The target is the addiction module toxin RelE from Mucilaginibacter: MIYNFSISPKAIKEIQESGDWYEEKQIGLGYRFETQVAAKIESVRSNPFHYPLKGKYREANLPDFPFLILYEIDEVYKAITIASVFHTSRHPNKK

The starting antibody Fv, numbered sequentially along each chain: VH: QVQLQQPGAELVKPGASVKLSCKASGYTFTKSAMNWVKQRPGQGLEWIGNIYNNKGKTHYNEKFKNKATLTVDTSSSTAYMQLSSLTSDDSAVYYCANDEDDDDYWGQGTLVTVSA VL: DIVMTQAAPSVPVTPGESVSISCRSSKSSLLLLLLLEVYWFLQRPGQSPQLLIYRATDRASGVPDRFSGSGSGTAFTLRISRVEAEDVGVYYCLQTLVKPPTFGAGTKLELK

Predicted complex (target, then binder):
């Protein structure tokens, strides 16, 4: 079952800023970052309960970038909200 | 056969409120969301918000959060949108629509006319 | 909010011709292209909107195969092969990736 989803304005800004930062370091690296974000979102849509629940949010990590995708599930509507995408070295209280 | 039944027209006075209905049939109402869309005459479409029919959880376009209130009555499979403090800018056709991944169903729309 | 721009407000066409209608997002959105959360609707005169294409490329139930959708770069395209008289109306794109969902302003298809 594939869940509907949307991305919060906060999360979309975080993805764009991080992608731009990586692209500035190396041509093509920002595209690789965003490609892994998209692939992980599709994984979450297909199996949303797979990733660990940590407090309010579930956390899914990117395979080659030190980033977490934080999301919430509405099980009844079968919908996901991507709340944040942030670097794993950031303070938890800035989520 | 999925149907979303809306009244054809509502004539209301400035400053008043109106409650628009959308009666659903032909599908499991409580497993779906109802979307509401505004279309001013000769203009495009604006998403107002949606409501999850089972528990009444709502999501609003910020533009409409102080204008529209979405509710449902699961016993009658009917969704409602109340528009408050009506002005001429609220004169429009208002659609309800459910959605599915590979299909959608829209009501025929309610023409709201705000006239002194 | 994400603005979806349909640059052409109207497109005149002769029956039997093919036509393309474009929709661009206001923000560079590789994710929109990768996740394909773009939808196309047709509103015929006097009717409510009807879904044609979901997830950028997939035809809705009962939609003829002369309708197709694609995305490239920052733009999404609806292509209509062999336009028929019943295709007259206004075509809207919709993005649902970033809240709130937003429609393009519409492109009117007119027969000559």
């Amino acid at each position: 079952m594939i869940y509907n989803f949307s991305i919060s304005p906060k999360a979309i800004k975080e993805i764009q800023e991080s992608g731009d930062w990586y692209e500035e370091k190396q041509i093509g690296l920002g595209y690789r970052f965003e490609t892994q974000v998209a692939a992980k979102i599709e994984s979450v849509r297909s199996n949303p309960f797979h990733y660990p629940l940590k407090g309010k949010y579930r956390e899914a990590n990117l395979p080659d970038f030190p980033f977490l995708i934080l999301y919430e599930i509405d099980e009844v509507y079968k919908a996901i909200t991507i709340a944040s995408v942030f670097h794993t070295s950031r303070h938890p209280n800035k989520k | 056969q999925v149907q979303l039944q809306q009244p054809g027209a509502e004539l209301v006075k400035p400053g008043a409120s109106v409650k628009l209905s959308c009666k659903a049939s032909g599908y499991t109402f409580t497993k779906s969301a109802m979307n509401w869309v505004k279309q001013r005459p000769g203009q495009g479409l604006e998403w107002i918000g949606n409501i999850y029919n089972n528990k009444g959880k709502t999501h609003y376009n910020e533009k409409f959060k102080n204008k529209a209130t979405l509710t449902v009555d699961t016993s009658s499979s009917t969704a409602y949108m109340q528009l408050s403090s009506l002005t001429s800018d609220d004169s429009a056709v208002y659609y309800c629509a459910n959605d599915e991944d590979d299909d959608d169903y829209w009501g025929q729309g309610t023409l709201v006319t705000v006239s002194a | 909010d994400i603005v979806m721009t349909q640059a052409a407000p109207s497109v005149p066409v002769t029956p039997g011709e093919s036509v393309s209608i474009s929709c661009r997002s206001s923000k560079s959105s590789l994710l929109l292209l990768l996740l394909l959360e773009v939808y196309w609707f047709l509103q015929r005169p006097g009717q409510s909107p009807q879904l044609l294409i979901y997830r950028a490329t997939d035809r809705a139930s009962g939609v003829p195969d002369r309708f197709s959708g694609s995305g490239s770069g920052t733009a999404f395209t609806l292509r209509i092969s062999r336009v028929e008289a019943e295709d007259v109306g206004v075509y809207y794109c919709l993005q649902t990736l970033v809240k709130p969902p937003t429609f393009g302003a519409g492109t009117k298809l007119e027969l000559k």

All the structures here are computed, and every gain, loss or tie in binding is likewise an estimate rather than a measurement.

## Two small nonpolar changes

How do heavy-chain Ala33 to Met and light-chain Leu34 to Val look for binding? Very poor: predicted binding deteriorates sharply. In the starting design, Ala33 rests against target Tyr77 and Leu34 against target Ala38. Methionine needs more room and valine has less reach, but the variant cannot be placed reliably, so neither explanation can be checked.

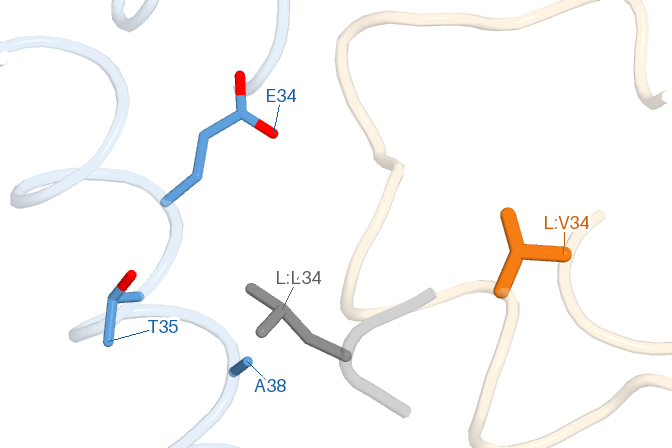
Light-chain Leu34 (gray) to Val (orange), overlaid on the earlier pose, with target Glu34, Thr35 and Ala38 in blue. Only one of the repeated predictions is pictured each time, with dashes for its possible hydrogen bonds; only those that persist from model to model count as bonds in the text.

## Histidine in CDR-H2

Are heavy-chain Asn54 to His, heavy-chain Asp104 to Glu and light-chain Pro101 to Phe together an improvement or a regression? A predicted improvement, and this variant becomes the running best. Asn54 only grazes target Val76, whereas the histidine ring packs against both Val76 and Asp74 and hydrogen-bonds to the latter. Heavy-chain Lys55 gains a salt bridge to target Asp74, and heavy-chain Asp99 a hydrogen bond to target Tyr77. Positions 104 and 101 make no lasting contact before or after, so histidine is a plausible contributor, though it is not tested alone.

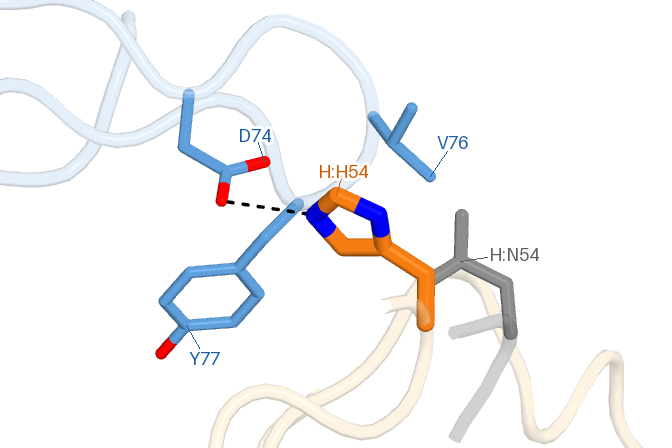
Heavy-chain Asn54 to His, with target Asp74, Val76 and Tyr77.

## Methionine and threonine

Good or bad for binding: light-chain Leu30 to Met with light-chain Val98 to Thr? Good, by prediction, and both join the running best. Methionine lies against target Tyr31 and Glu34 just as leucine does. Threonine, shaped like valine, keeps the contact with target Ile12 while its hydroxyl adds a hydrogen bond to the backbone of target Ile7. That polar addition at no cost in packing may explain the gain.

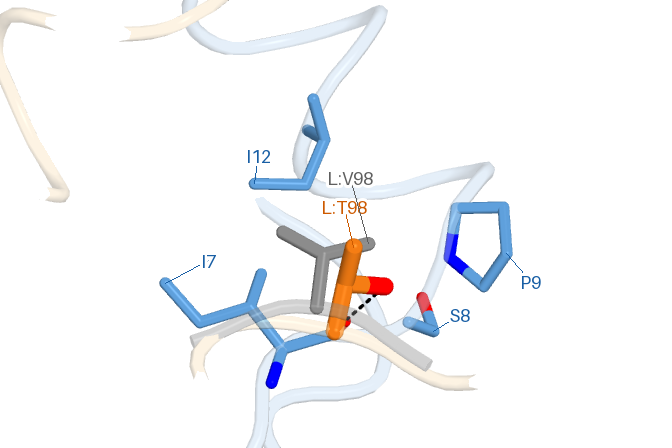
Light-chain Val98 to Thr, with target Ile7, Pro9 and Ile12.

## Positive charges in CDR-H2

Would you keep or drop the variant with heavy-chain Ser32 to Ala, Tyr52 to Lys and His54 to Arg? Drop it; predicted binding suffers badly. Lys52 forms a salt bridge with target Asp74, but Arg54 lacks histidine's hydrogen bond to that residue, and heavy-chain Ala33 and Asp99 let go of target Tyr77. Position 32 remains marginal. Complementary charge apparently cannot make up for a disturbed fit.

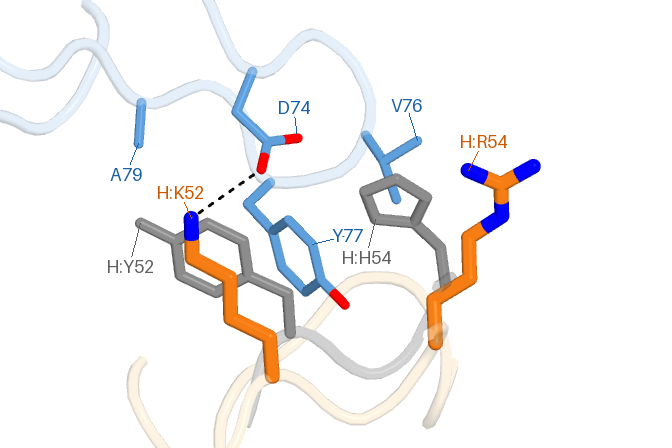
Heavy-chain His54 to Arg and Tyr52 to Lys, with target Asp74, Val76 and Tyr77.

## Relocating a tyrosine

Are heavy-chain Lys31 to Tyr, Ser32 to Gly and Tyr52 to Lys predicted to strengthen or weaken binding? To weaken it greatly. Lys31 and Ser32 only brush the target, while Tyr52 packs against target Asp74 and Tyr77. Losing that ring is a reasonable suspicion, but no dependable pose emerges to confirm it.

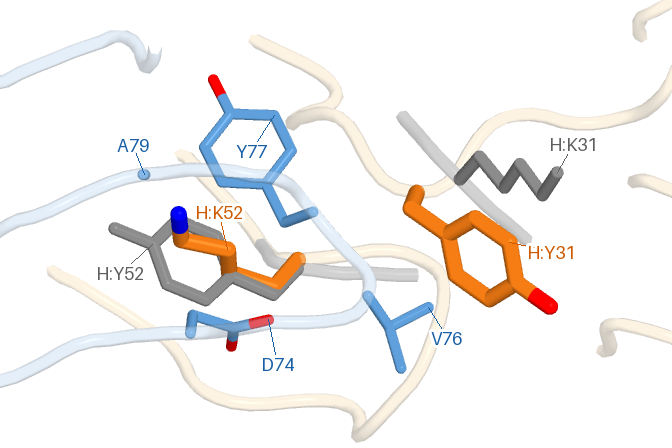
Heavy-chain Tyr52 to Lys and Lys31 to Tyr, overlaid on the earlier pose, with target Asp74, Val76 and Tyr77.

## Tyrosine in CDR-L1

How do heavy-chain Lys31 to Ile and light-chain Leu35 to Tyr look? Very poor, with a steep fall in predicted binding. Ile31 gains contact with target Val76. Leu35, however, nestles among target Phe5, Ala38, Ile41 and Glu42, and tyrosine holds none of them; light-chain Leu34 also leaves target Ala38. This largely nonpolar patch seems to suit leucine's shape.

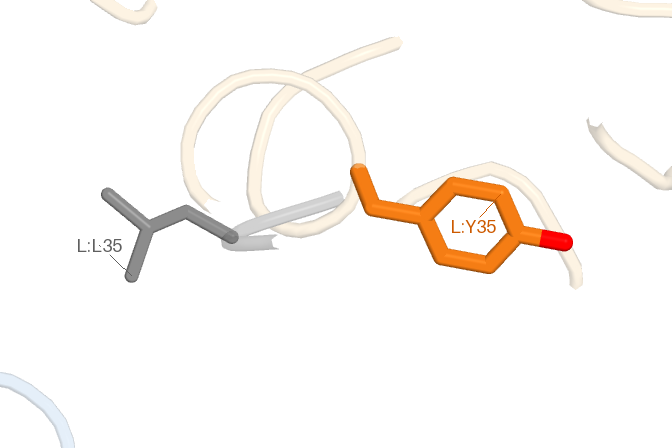
Light-chain Leu35 to Tyr, with the old binder overlaid on the new pose.

## Three contact positions

Is the variant with heavy-chain Tyr52 to Lys, light-chain Leu31 to Phe and light-chain Thr98 to Ser an improvement or a regression? A large predicted regression. Tyr52 loses its ring, Leu31 grows bulkier where it meets target Ile15 and Ala38, and Thr98 loses a methyl group near target Ile12. Without a trustworthy pose, the blame cannot be divided.

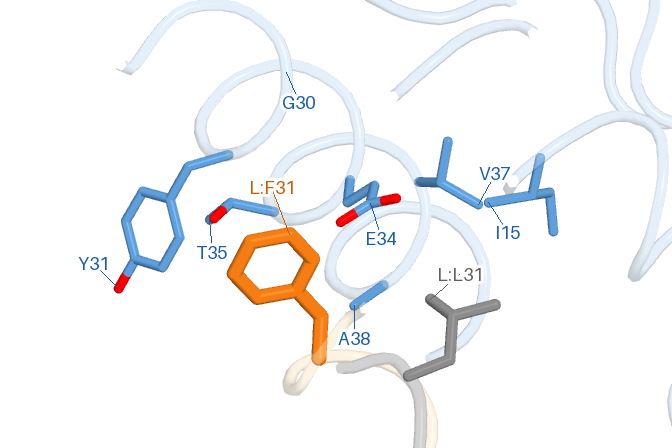
Light-chain Leu31 to Phe, with target Ile15, Tyr31 and Ala38.

## Phenylalanine in CDR-L1

Good or bad for binding: heavy-chain Lys31 to Thr, heavy-chain Asp99 to Ser and light-chain Leu35 to Phe? Very bad, the prediction says. Phenylalanine keeps leucine's partners, and position 31 stays peripheral. Serine gives up aspartate's hydrogen bond and packing with target Tyr77, and light-chain Met30 leaves target Glu34. Those losses may matter, as may the ring's fit: touching the same residues need not mean fitting equally well.

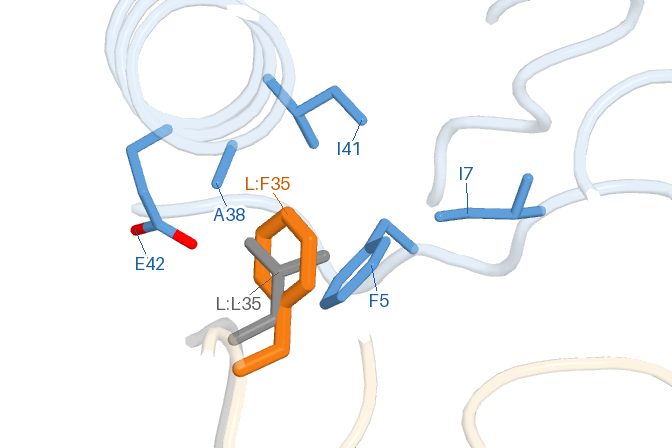
Light-chain Leu35 to Phe, with target Phe5, Ala38, Ile41 and Glu42.

## Trading leucine and threonine

Would you keep or drop light-chain Leu35 to Thr with light-chain Thr96 to Leu? Drop them; predicted binding suffers. Position 96 only skims target Phe5 and Ser6 either way, while the shorter, more polar Thr35 loses leucine's patch. The loop appears to shift: light-chain Ser29 gains a hydrogen bond to target Gln16, but light-chain Met30 leaves target Tyr31 and Glu34, and light-chain Leu31 leaves target Ile15.

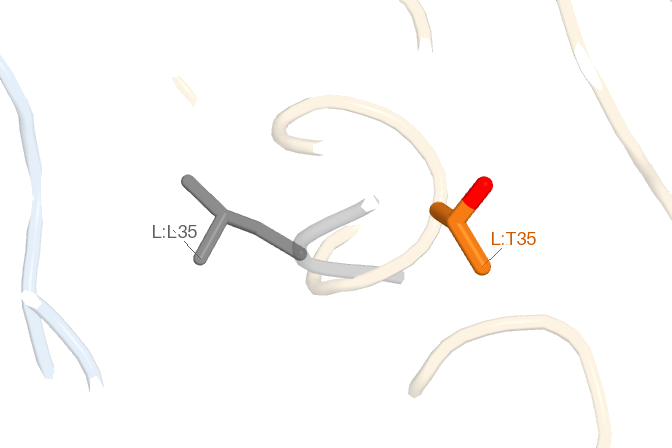
Light-chain Leu35 to Thr, with the old binder overlaid on the new pose.

## Three isoleucines

Are heavy-chain Thr30 to Ile, light-chain Glu37 to Ile and light-chain Thr98 to Ile predicted to strengthen or weaken binding? To weaken it considerably. Position 30 stays at the fringe. Replacing Glu37 removes a salt bridge with target Arg45 and packing against target Phe5. Ile98 still touches target Ile12 but has no hydroxyl for the Ile7 backbone, and heavy-chain His54 loses target Asp74. The added nonpolar surface seems a poor exchange for these polar links.

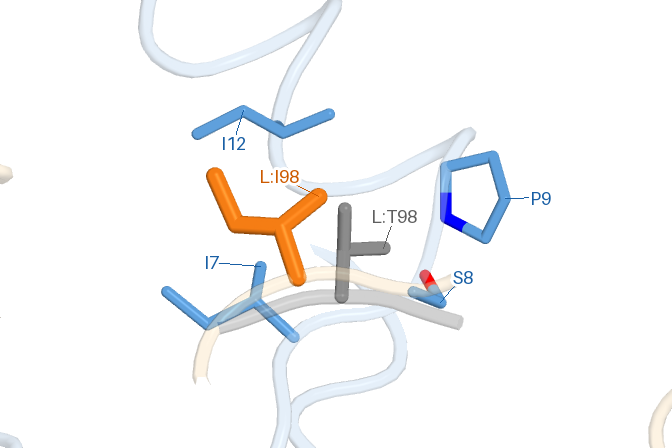
Light-chain Thr98 to Ile, with target Ile7, Pro9 and Ile12.

## Larger side chains

How do heavy-chain Ala33 to Phe, light-chain Thr96 to Met and light-chain Lys99 to Trp look? Poor; predicted binding deteriorates. Tryptophan trades lysine's hydrogen bond to target Ser6 for packing along Ser6, Ser8 and Pro9, and Met96 finds no stable partner. Phe33 still meets target Tyr77, but heavy-chain Asp99 stops packing there and heavy-chain His54 loses target Asp74, perhaps because the ring displaces its neighbours.

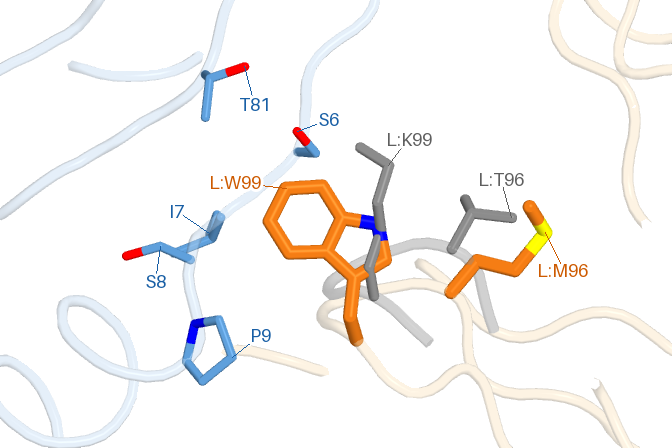
Light-chain Lys99 to Trp and Thr96 to Met, with target Ser6, Ser8 and Pro9.

## Both CDR3 loops

Are heavy-chain Asp99 to Tyr, light-chain Leu97 to His and light-chain Thr98 to Ile an improvement or a regression? Neither; predicted binding is about on par, and the running best stands. Tyr99 loses target Tyr77. His97 gives up leucine's packing on target Ile7 and Ile12, but keeps the backbone pairing with Ile7 and adds a hydrogen bond to the target's Phe5 backbone. Ile98 forfeits threonine's hydrogen bond yet covers both isoleucines. The neighbours effectively swap roles, which may explain the balance.

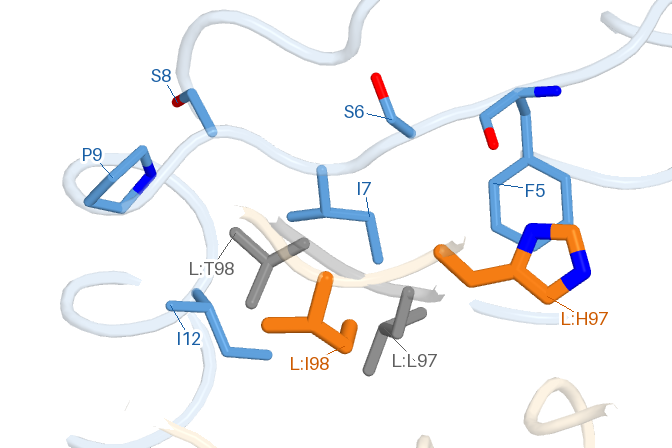
Light-chain Leu97 to His and Thr98 to Ile, with target Phe5, Ile7 and Ile12.

## Methionine in CDR-L1

Good or bad for binding: heavy-chain Lys31 to Leu with light-chain Leu35 to Met? Bad, as predicted. Leu31 picks up target Val76, but Met35 does not settle into the patch around target Phe5 and Ile41. Methionine is nonpolar and close to leucine in size, which suggests that leucine's branched shape matters too.

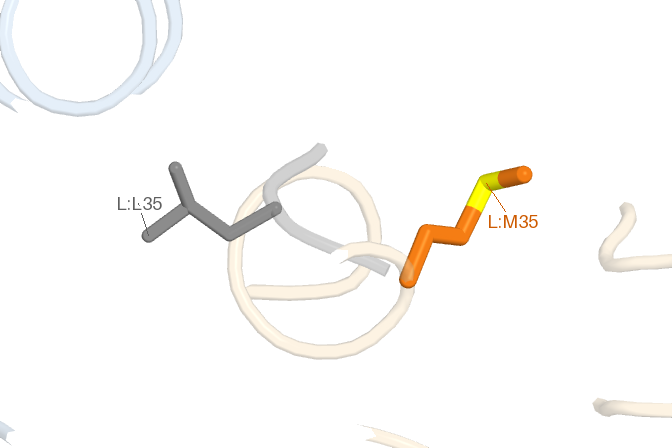
Light-chain Leu35 to Met, with the old binder overlaid on the new pose.

## Isoleucine, glutamine and glycine

Would you keep or drop heavy-chain Ala33 to Ile, heavy-chain Tyr52 to Gln and light-chain Lys99 to Gly? Drop them; binding is expected to suffer. Ile33 and Gln52 still reach target Tyr77, but heavy-chain Asp99 no longer does, and neither Gln52 nor heavy-chain His54 packs against target Asp74. Glycine has no side chain to hydrogen-bond with target Ser6. Both chains seem to loosen their hold.

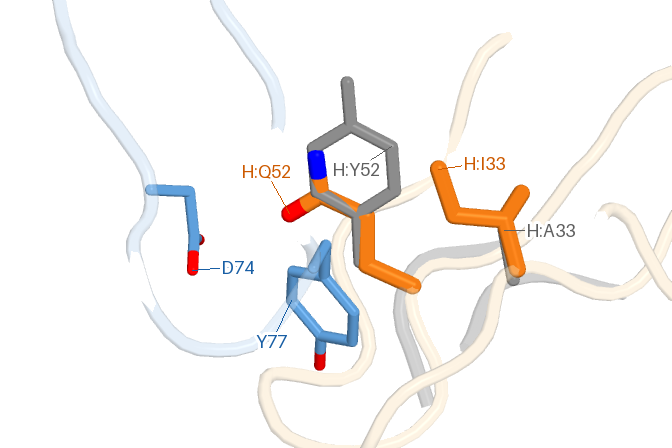
Heavy-chain Tyr52 to Gln and Ala33 to Ile, with the old binder overlaid on the new pose, beside target Asp74 and Tyr77.

## Two amides and a glycine

Are heavy-chain Tyr52 to Gln, heavy-chain Asp99 to Asn and light-chain Lys99 to Gly predicted to strengthen or weaken binding? To weaken it. Asn99 hydrogen-bonds to target Asn4 instead of Tyr77. The packing on target Asp74 and the bond to target Ser6 disappear again, this time with heavy-chain Ala33 intact. That casts suspicion on the two shared replacements without separating them.

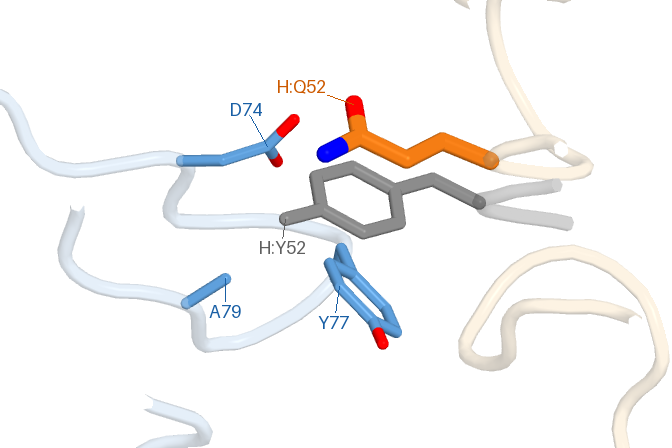
Heavy-chain Tyr52 to Gln, with target Asp74, Tyr77 and Ala79.

## Asparagine and leucine

How do heavy-chain Lys55 to Asn and light-chain Met30 to Leu look? Promising: predicted binding improves, and both enter the running best. Asn55 gives up lysine's salt bridge and merely grazes target Asp74. Leu30, the original residue, touches target Tyr31 and Glu34 as methionine does. The contacts do not explain the gain, but that salt bridge appears dispensable.

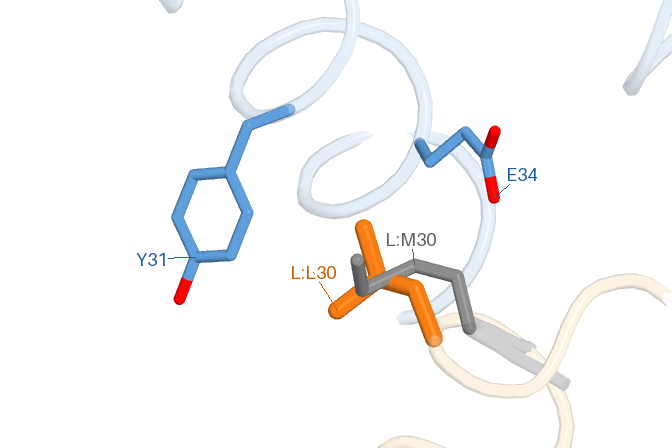
Light-chain Met30 to Leu, with target Tyr31 and Glu34.

## Beside the contacts

Are heavy-chain Asn53 to Pro and light-chain Ser29 to Leu an improvement or a regression? A large predicted regression, so the running best stands. Neither original residue holds the target, and Leu29 only brushes target Gln16. Yet heavy-chain Tyr52 loses its packing on target Asp74, His54 its hydrogen bond there, and Ala33 its contact with target Tyr77. Proline restricts the backbone and may distort the loop between Tyr52 and His54.

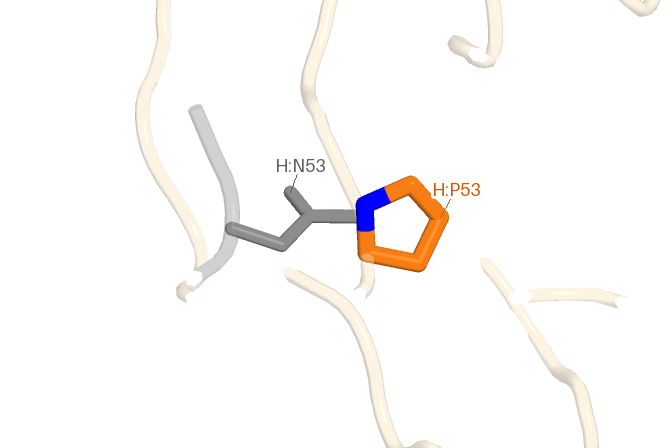
Close-up of heavy-chain Asn53 to Pro.

## What this target wants

The overall best design, predicted to bind far better than the start, carries heavy-chain Asn54 to His, Lys55 to Asn and Asp104 to Glu, with light-chain Val98 to Thr and Pro101 to Phe: VH: QVQLQQPGAELVKPGASVKLSCKASGYTFTKSAMNWVKQRPGQGLEWIGNIYNHNGKTHYNEKFKNKATLTVDTSSSTAYMQLSSLTSDDSAVYYCANDEDDDEYWGQGTLVTVSA VL: DIVMTQAAPSVPVTPGESVSISCRSSKSSLLLLLLLEVYWFLQRPGQSPQLLIYRATDRASGVPDRFSGSGSGTAFTLRISRVEAEDVGVYYCLQTLTKPFTFGAGTKLELK

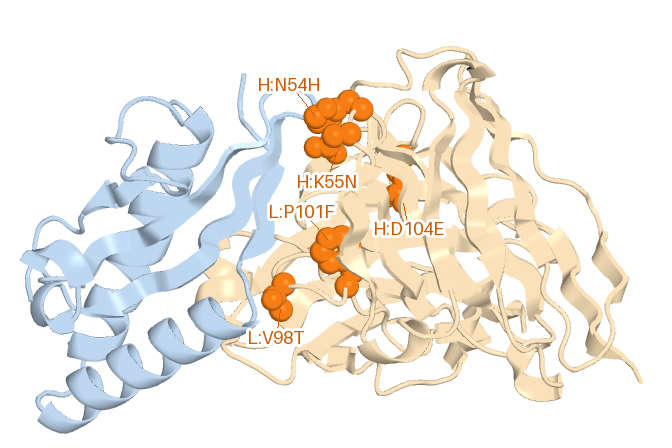
The final complex, with the target pale blue, the binder pale orange and side chains that differ from the start as orange spheres.

The predictions favor light-chain leucines at 30, 31, 34 and 35 against the target's helical face, especially Leu35 beside target Phe5, Ala38 and Ile41. They also favor light-chain Glu37 against target Phe5. Along the target's Phe5 to Ile7 strand, they favor nonpolar packing combined with hydrogen bonds, supplied by light-chain Leu97, Thr98 and Lys99, though positions 97 and 98 seem able to exchange roles.

Around target Asp74, Val76 and Tyr77, the favored heavy-chain arrangement is a small Ala33, an aromatic Tyr52, and hydrogen-bonding His54 and Asp99.

The predictions discourage enlarging heavy-chain Ala33, replacing heavy-chain Tyr52 or light-chain Leu35, placing proline at heavy-chain 53, and trading close fit for a salt bridge. Because replacements always come in groups, each single-position preference remains an inference.